The target is a Streptomyces anti-sigma factor antagonist: MSTNDEQGWLRVTQTCRSGVTVITVRGEIDHDTAGPLRLALSAAGDEAVPRVVVDLSGVTFMDSSGLNTFLTAYARFSEAGGWLRLAGPQGSPLRTLRLLGMATVLRCSATVDEALAE

The starting antibody Fv, numbered sequentially along each chain, is: VH: EVQLVQSGAEVKKPGESLKISCKGSGYTFTDFMIGWVRQMPGKGLEWMGDIFPEPLFATYSEKFKVQVTISADKSISTAYLQWSSLKASDTAMYYCARIYFNFGDDPYAVLDYWGQGTLVTVSS VL: DIVMTQTPLSLSVTPGQPASISCRSSQSLEDEDGDIVFHWYLQKPGQSPQLLIYKVSNRASGVPDRFSGSGSGTDFTLKISRVEAEDVGVYYCSQITAGKITFGQGTKVEIK

This is the structural model for those sequences.
């Protein structure tokens, strides 16, 4: 864990909209910062039928830890009869998701409203 | 030193099952995907699919998606390629390869390290 | 699926002479973000494939500077400025788009 000014950061908040948990993420998702996001997704998965949108519009970077976190939640929620959707990825996170073919798998939408309308 | 070590050659009959392995070392296994590539005798390379070892998320080529299963066990840094019922046409060399990803401003993916190959021969 | 077509499929070269291998894709490899993910691999006789050139033009670690790659859109080229005996093998181009990987048919390079 780094203690200098270049260390990444992550802020995670959540709300509920029409029975769907909306987790809003801002900052950089990597091995050192992903803890709060993992906790939020774990808690959402405790619902009997988890329906979750992750708002990535404020995310500026995502590495394999981020992909791992979303794929773990996707598998868990799908097994419970729920779902995971990603909203608003942009920049390098979006390019990575597209390159790996994950934008379709994780049902990426341009906005939270679009993810909720499905 | 990054190494991918595959299980040994197999001689099988049609209809038998088979699971071959690819053990990664010298790197953090769960940070990379492992891809599987087939090379039929005298032929070129064919991507079969790949797996992110945690959370065990596999992607398949349409050609191979119902023919094989790709899995992994992160506790022993090992990926697997498995057939439930082999055919003579499965006779080939099978390679595993590590897939490196660059996540920054210039994203790309590439098969940067390859296993030594596992020869599978299926004949009656 | 994107088809990668290599020419020639076989090449016999006098030692010390240049060689050139072409790879053409069935559609532009530039995705909607402008990214091109195109590579060259070499499979020496009896060996596994090895990464040679990544992202069109970047040499992998340990690859001699006599190897160079270029191209854009649908047309890509690998050049060997002076072929040596150790360069014998089959050269494969490769692309990645939307998580799918395809290879060219291979170009076998031999010494005359």
């Amino acid at each position: 864990m780094s203690t200098n000014d270049e260390q990444g950061w992550l802020r995670v908040t959540q709300t509920c909209r029409s029975g769907v948990t909306v987790i809003t993420v801002r900052g950089e998702i990597d091995h050192d910062t992903a803890g709060p996001l993992r906790l939020a997704l774990s808690a959402a998965g405790d619902e009997a039928v988890p329906r979750v949108v992750v708002d990535l519009s404020g995310v500026t970077f995502m590495d394999s830890s981020g992909l791992n976190t979303f794929l773990t939640a996707y598998a868990r929620f799908s097994e419970a009869g729920g779902w995971l959707r990603l909203a608003g990825p942009q920049g390098s996170p979006l390019r990575t998701l597209r390159l790996l073919g994950m934008a379709t798998v994780l049902r990426c939408s341009a906005t939270v409203d679009e993810a909720l309308a499905e | 030193e990054v190494q991918l070590v595959q299980s040994g050659a197999e001689v099988k009959k049609p209809g038998e099952s088979l699971k071959i392995s690819c053990k990664g070392s010298g790197y953090t296994f769960t940070d990379f995907m492992i891809g599987w590539v087939r090379q039929m005798p005298g032929k070129g390379l064919e991507w079969m699919g790949d797996i992110f070892p945690e959370p065990l998320f596999a992607t398949y080529s349409e050609k191979f998606k119902v023919q094989v299963t790709i899995s992994a066990d992160k506790s022993i840094s090992t990926a697997y390629l498995q057939w439930s019922s082999l055919k003579a046409s499965d006779t080939a060399m099978y390679y595993c390869a590590r897939i490196y990803f660059n996540f920054g401003d210039d994203p790309y993916a590439v098969l940067d390290y390859w296993g030594q190959g596992t020869l599978v021969t299926v004949s009656s | 699926d994107i088809v990668m077509t290599q020419t020639p499929l076989s090449l016999s070269v006098t030692p010390g002479q240049p060689a050139s291998i072409s790879c053409r894709s069935s559609q532009s490899l530039e995705d909607e973000d402008g990214d091109i993910v195109f590579h060259w691999y070499l499979q020496k006789p009896g060996q596994s494939p090895q990464l040679l050139i990544y992202k069109v033009s970047n040499r992998a670690s340990g690859v001699p500077d006599r190897f160079s790659g270029s191209g854009s859109g649908t047309d890509f080229t690998l050049k060997i400025s002076r072929v040596e005996a150790e360069d014998v093998g089959v050269y494969y181009c490769s692309q990645i788009t939307a998580g799918k990987i395809t290879f060219g048919q291979g170009t076998k390079v031999e010494i005359k």

All structures and binding effects here are computed predictions, with no experimental measurement behind them.

Round 1 makes light-chain D33E, which is predicted to be tolerated. The longer acid still lies against target Arg95 but loses the salt bridge to Arg98. Light-chain Glu32 also pairs with that arginine, which may cushion the loss. The starting design remains the current lead.

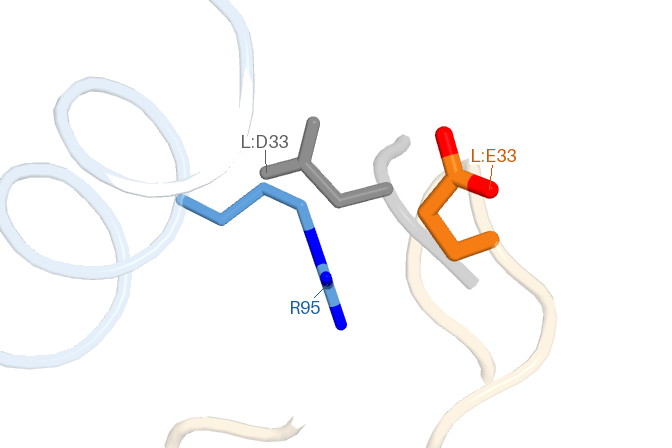
Light-chain D33E beside target Arg95, with the old side chain overlaid in gray, the new one in orange and the target in blue. Dashes in these pictures mark polar contacts in a single prediction; the discussion ignores those that don't recur across predictions.

Round 2, heavy-chain F57Y/F103E/D106Y, underperforms in silico and is dropped. Heavy-chain Phe103 touches target Phe61, Asp63, Ser64, Leu67 and Thr96, whereas glutamate reaches only Asp63, a like charge. Removing a ring from this partly hydrophobic patch is a plausible cause. However, heavy-chain Tyr57 also loses target Tyr74, and light-chain contacts with target Arg95 thin out.

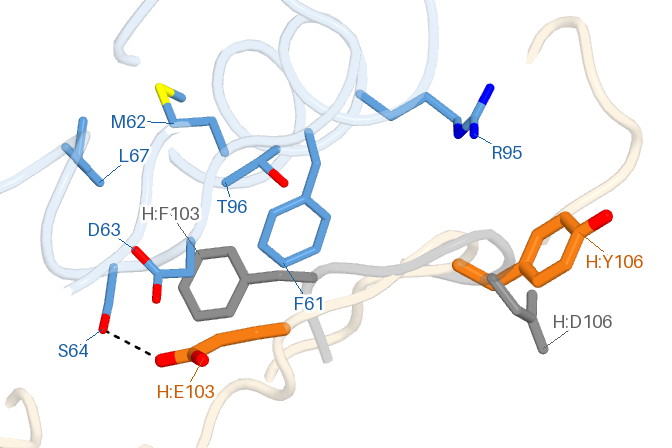
Heavy-chain F103E/D106Y with target Phe61, Asp63, Leu67 and Arg95.

In round 3, heavy-chain P55L leaves predicted binding about level and is not kept. Leucine retains proline's contacts with target Leu71 and Thr72 and adds Asn68, so extra nonpolar bulk against this helix seems to offer little.

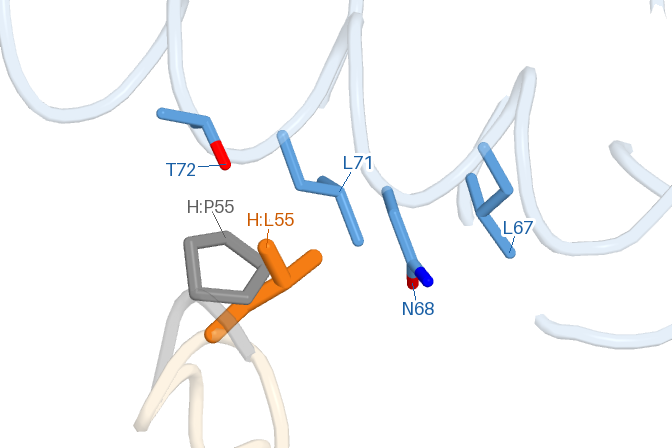
Heavy-chain P55L with target Leu67, Asn68, Leu71 and Thr72.

Round 4 combines heavy-chain P55G/T59N with light-chain I96Y, outperforms in silico and becomes the current lead. Light-chain Tyr96 rests on target Leu99 and Leu100, where isoleucine only grazes Leu99. Both heavy-chain positions give up contact, while the backbone of heavy-chain Thr30 gains a hydrogen bond to target Asn68. Better burial of the leucines may explain the gain, though no change is tested alone.

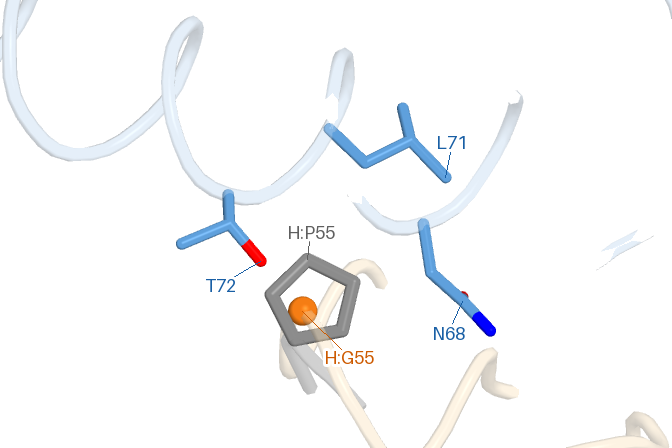
Heavy-chain P55G with target Asn68, Leu71 and Thr72.

Round 5 tries heavy-chain T30I with light-chain D33L/G99E, and the result is expected to be a weaker binder. Heavy-chain Ile30 keeps the backbone bond to target Asn68. Light-chain Leu33 cannot form the salt bridge to target Arg98, and light-chain Glu99 brings a charge against target Gly101. Heavy-chain Phe103 also slips off target Phe61, so the cost could have several sources.

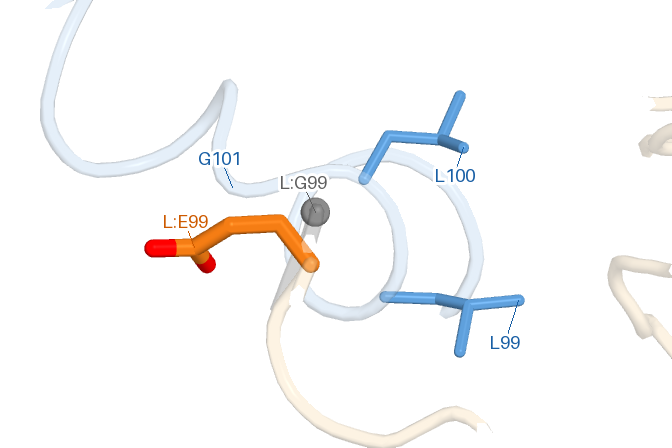
Light-chain G99E with target Leu99, Leu100 and Gly101.

Round 6 makes light-chain G99Y alone, which is predicted to be severely damaging. The backbone hydrogen bond to target Leu99 survives, and the ring adds contact with Leu100 and Gly101. Its neighbors lose their hold, however: light-chain Val37 and Ala98 part from target Leu99, and light-chain Tyr96 from target Leu100. The ring probably crowds a loop that fits closely with glycine.

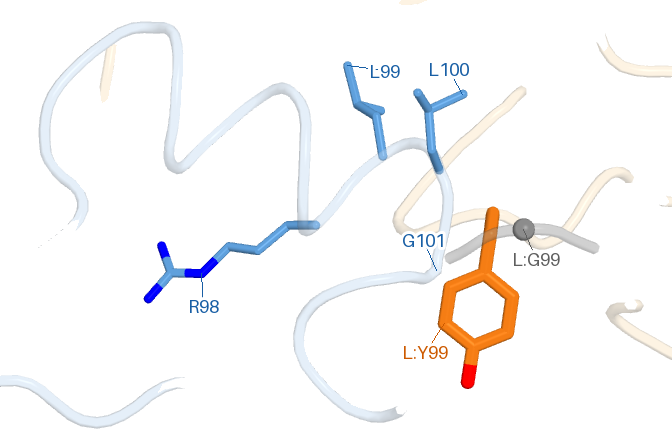
Light-chain G99Y with target Arg98 through Gly101.

Round 7, light-chain Y96K, underperforms the current lead in silico. Lysine still reaches target Leu99 and Leu100, but the backbone bond between light-chain Ala98 and target Leu99 disappears. A flexible, charged side chain is probably a poorer cover for these leucines than a ring, and tyrosine stays.

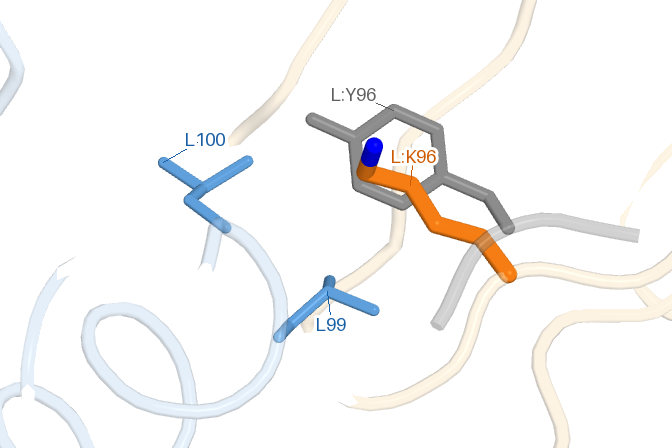
Light-chain Y96K with target Leu99 and Leu100.

Heavy-chain F101I, in round 8, is predicted to be advantageous and joins the current lead. Phenylalanine touches target Thr96, Leu99 and Leu100, while isoleucine touches only Leu100. The contacts do not explain the gain, although a smaller hydrophobic side chain may fit more easily.

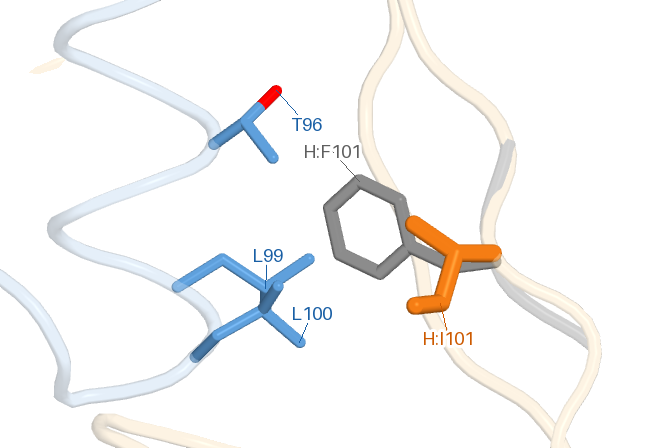
Heavy-chain F101I with target Thr96, Leu99 and Leu100.

Round 9 pairs heavy-chain P107A with light-chain Y96N/G99Q, a set predicted to be damaging. Alanine keeps proline's contact with target Arg95, but the short, polar light-chain Asn96 largely uncovers target Leu99 and Leu100. Light-chain Gln99 adds bulk against the latter, and light-chain Asp33 and Asp35 lose their salt bridges. Either light-chain change could be responsible, and none of the set is kept.

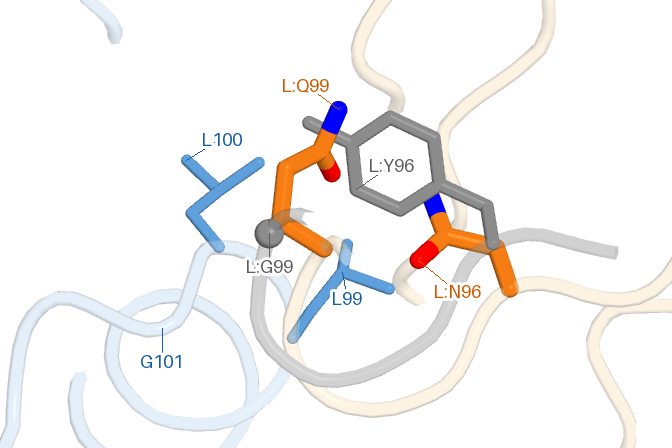
Light-chain Y96N/G99Q with target Leu99, Leu100 and Gly101.

Round 10 makes heavy-chain N59T, with essentially no effect on predicted binding. Neither side chain holds a steady contact with the target, and the current lead keeps asparagine.

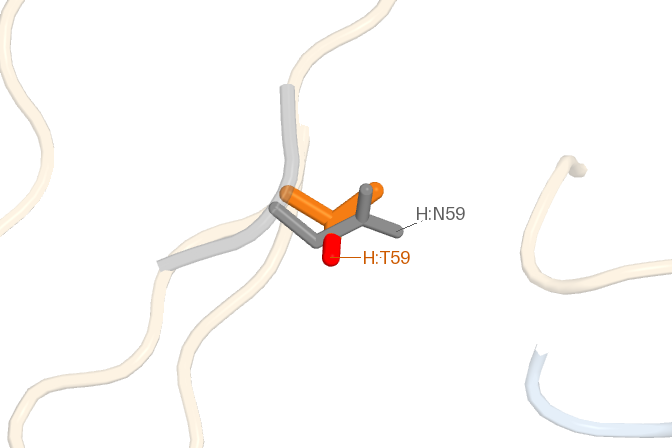
Heavy-chain N59T, with no target residue near enough to draw.

In round 11, heavy-chain D105P/V110Y with light-chain Y96I is predicted to be tolerated. Heavy-chain position 105 bonds to target Arg95 through its backbone, which proline preserves, and heavy-chain position 110 stays off the interface. Light-chain Ile96 loses target Leu100, but heavy-chain Phe52 picks it up, perhaps compensating. The current lead stands.

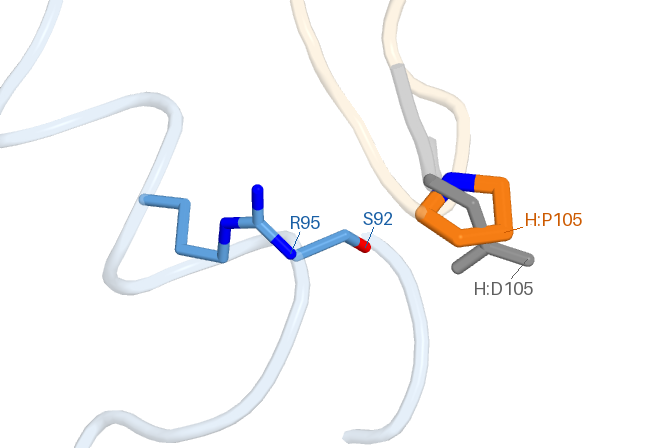
Heavy-chain D105P with target Ser92 and Arg95.

Round 12, heavy-chain F103Y/D105E with light-chain Y96I, roughly matches the current lead in silico without replacing it. Heavy-chain Tyr103 keeps phenylalanine's contacts and adds a hydrogen bond to the backbone of target Ser64. Heavy-chain Glu105 retains the backbone bond to target Arg95, while light-chain Ile96 again loses target Leu100. Small gains and losses may cancel.

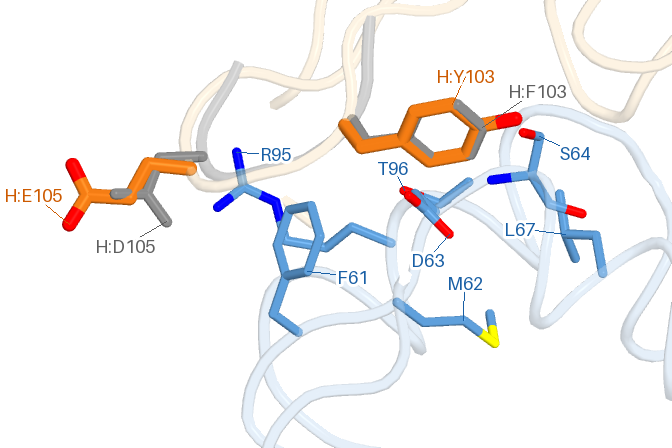
Heavy-chain F103Y/D105E with target Phe61, Ser64, Leu67 and Arg95.

Round 13 combines heavy-chain T30M/F103K with light-chain Y96W and is expected to give a much weaker binder. Heavy-chain Lys103 gains a backbone bond to target Ser92 but abandons Phe61, Leu67 and Thr96. Heavy-chain Met30 loses the bond to target Asn68. Since light-chain Trp96 still covers both target leucines, the missing heavy-chain ring is the likeliest cause, though it is not isolated.

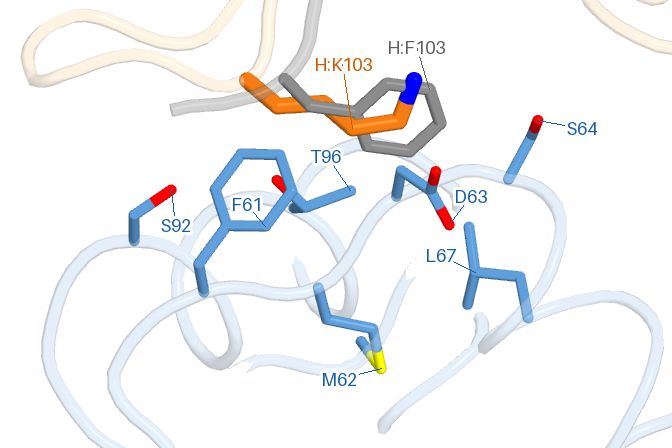
Heavy-chain F103K with target Phe61, Asp63, Leu67, Ser92 and Thr96.

Round 14, heavy-chain G55S/N59T/F103W, outperforms in silico and becomes the current lead. Tryptophan keeps all of phenylalanine's partners, extends to target Met62 and Leu100, and hydrogen-bonds to Ser64 and, through its own backbone, Ser92. Where glycine only brushes the helix, heavy-chain Ser55 meets target Leu71 and hydrogen-bonds to Asn68, taking over from heavy-chain Thr30. The broader ring and the serine may both contribute, while N59T alone is neutral in round 10.

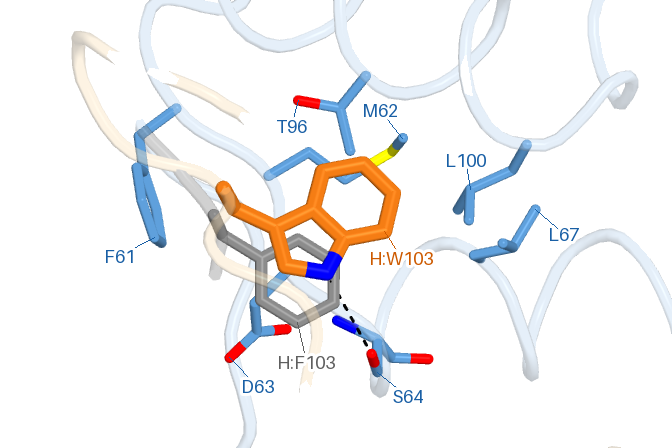
Heavy-chain F103W with target Phe61, Met62, Ser64, Leu67 and Leu100.

Round 15 makes heavy-chain N102D with light-chain E32D/D35G, which is predicted to be tolerated and is not kept. Light-chain Asp32 still pairs with target Arg98, and heavy-chain position 102 remains peripheral. Light-chain Gly35 gives up the salt bridge to target Arg95, but heavy-chain Asp106 and light-chain Asp31 and Asp33 step in. Nearby acids appear able to substitute for one another.

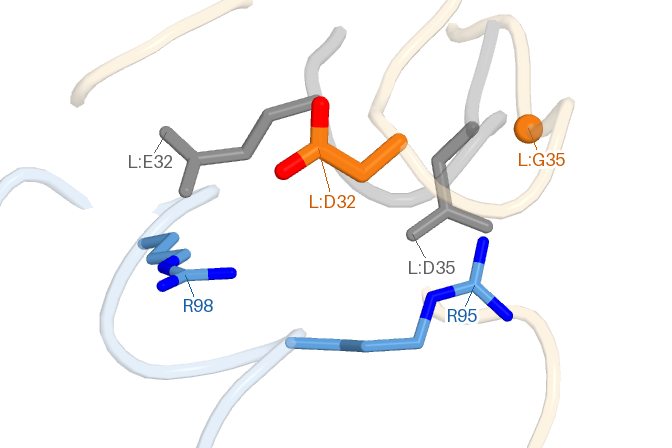
Light-chain E32D/D35G with target Arg95 and Arg98.

With heavy-chain D31N in round 16, expected binding is about the same, and the current lead stands. Aspartate hydrogen-bonds to target His31, whereas asparagine only skims target Ser64 and Ser65. That bond seems to contribute little.

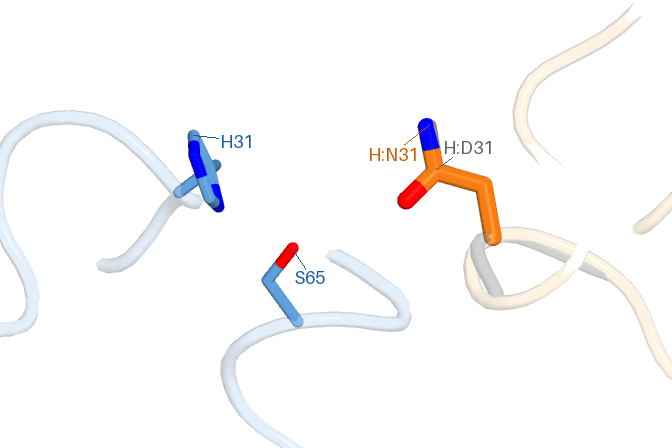
Heavy-chain D31N with target His31 and Ser65.

Round 17, heavy-chain P107L with light-chain D33G/T97L, performs on a par with the current lead in silico and is not kept. Heavy-chain Leu107 adds target Leu99 to proline's contacts, while light-chain Leu97 stays marginal. Light-chain Gly33 loses the salt bridge to target Arg98 as light-chain Asp31 gains one to target Arg95, again suggesting compensation.

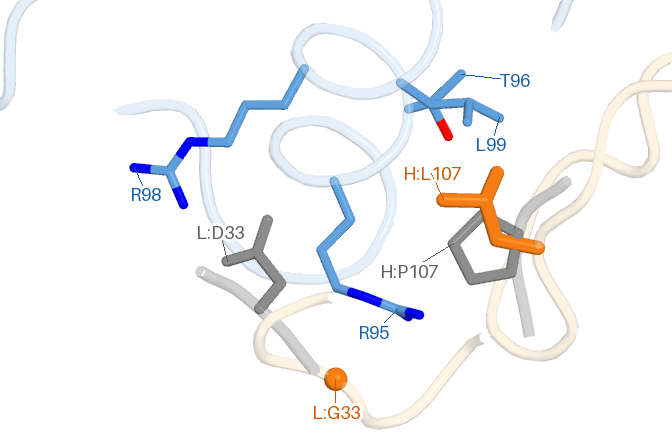
Heavy-chain P107L and light-chain D33G with target Arg95, Thr96, Arg98 and Leu99.

The best design overall is that of round 14: VH: EVQLVQSGAEVKKPGESLKISCKGSGYTFTDFMIGWVRQMPGKGLEWMGDIFPESLFATYSEKFKVQVTISADKSISTAYLQWSSLKASDTAMYYCARIYINWGDDPYAVLDYWGQGTLVTVSS VL: DIVMTQTPLSLSVTPGQPASISCRSSQSLEDEDGDIVFHWYLQKPGQSPQLLIYKVSNRASGVPDRFSGSGSGTDFTLKISRVEAEDVGVYYCSQYTAGKITFGQGTKVEIK

It differs from the start by heavy-chain P55S/F101I/F103W and light-chain I96Y. It is expected to be a much stronger binder, and its interface is modelled with confidence.

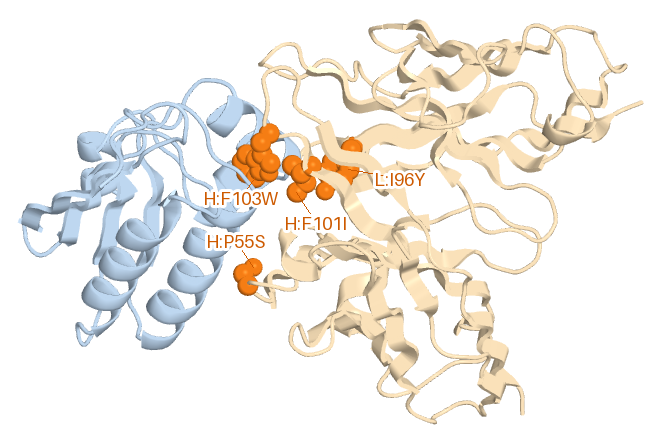
The final complex, with the target in pale blue, the binder in pale orange and side chains that differ from the start as orange spheres.

The predictions favor an aromatic ring at heavy-chain 103 over target Phe61, Leu67 and Thr96, with tryptophan in the best design. Around target Leu99 and Leu100, they favor isoleucine over phenylalanine at heavy-chain 101, a hydrophobic residue such as tyrosine at light-chain 96, and glycine at light-chain 99, where the backbones meet. Heavy-chain Phe52 and Phe57 cover target Leu71, beside a small polar serine at heavy-chain 55 that bonds to target Asn68. Acidic residues should face target Arg95 and Arg98, though their exact placement appears flexible. The predictions argue against charge at heavy-chain 103, lysine or asparagine at light-chain 96, and bulk at light-chain 99, although only light-chain Y96K and G99Y show that damage on their own.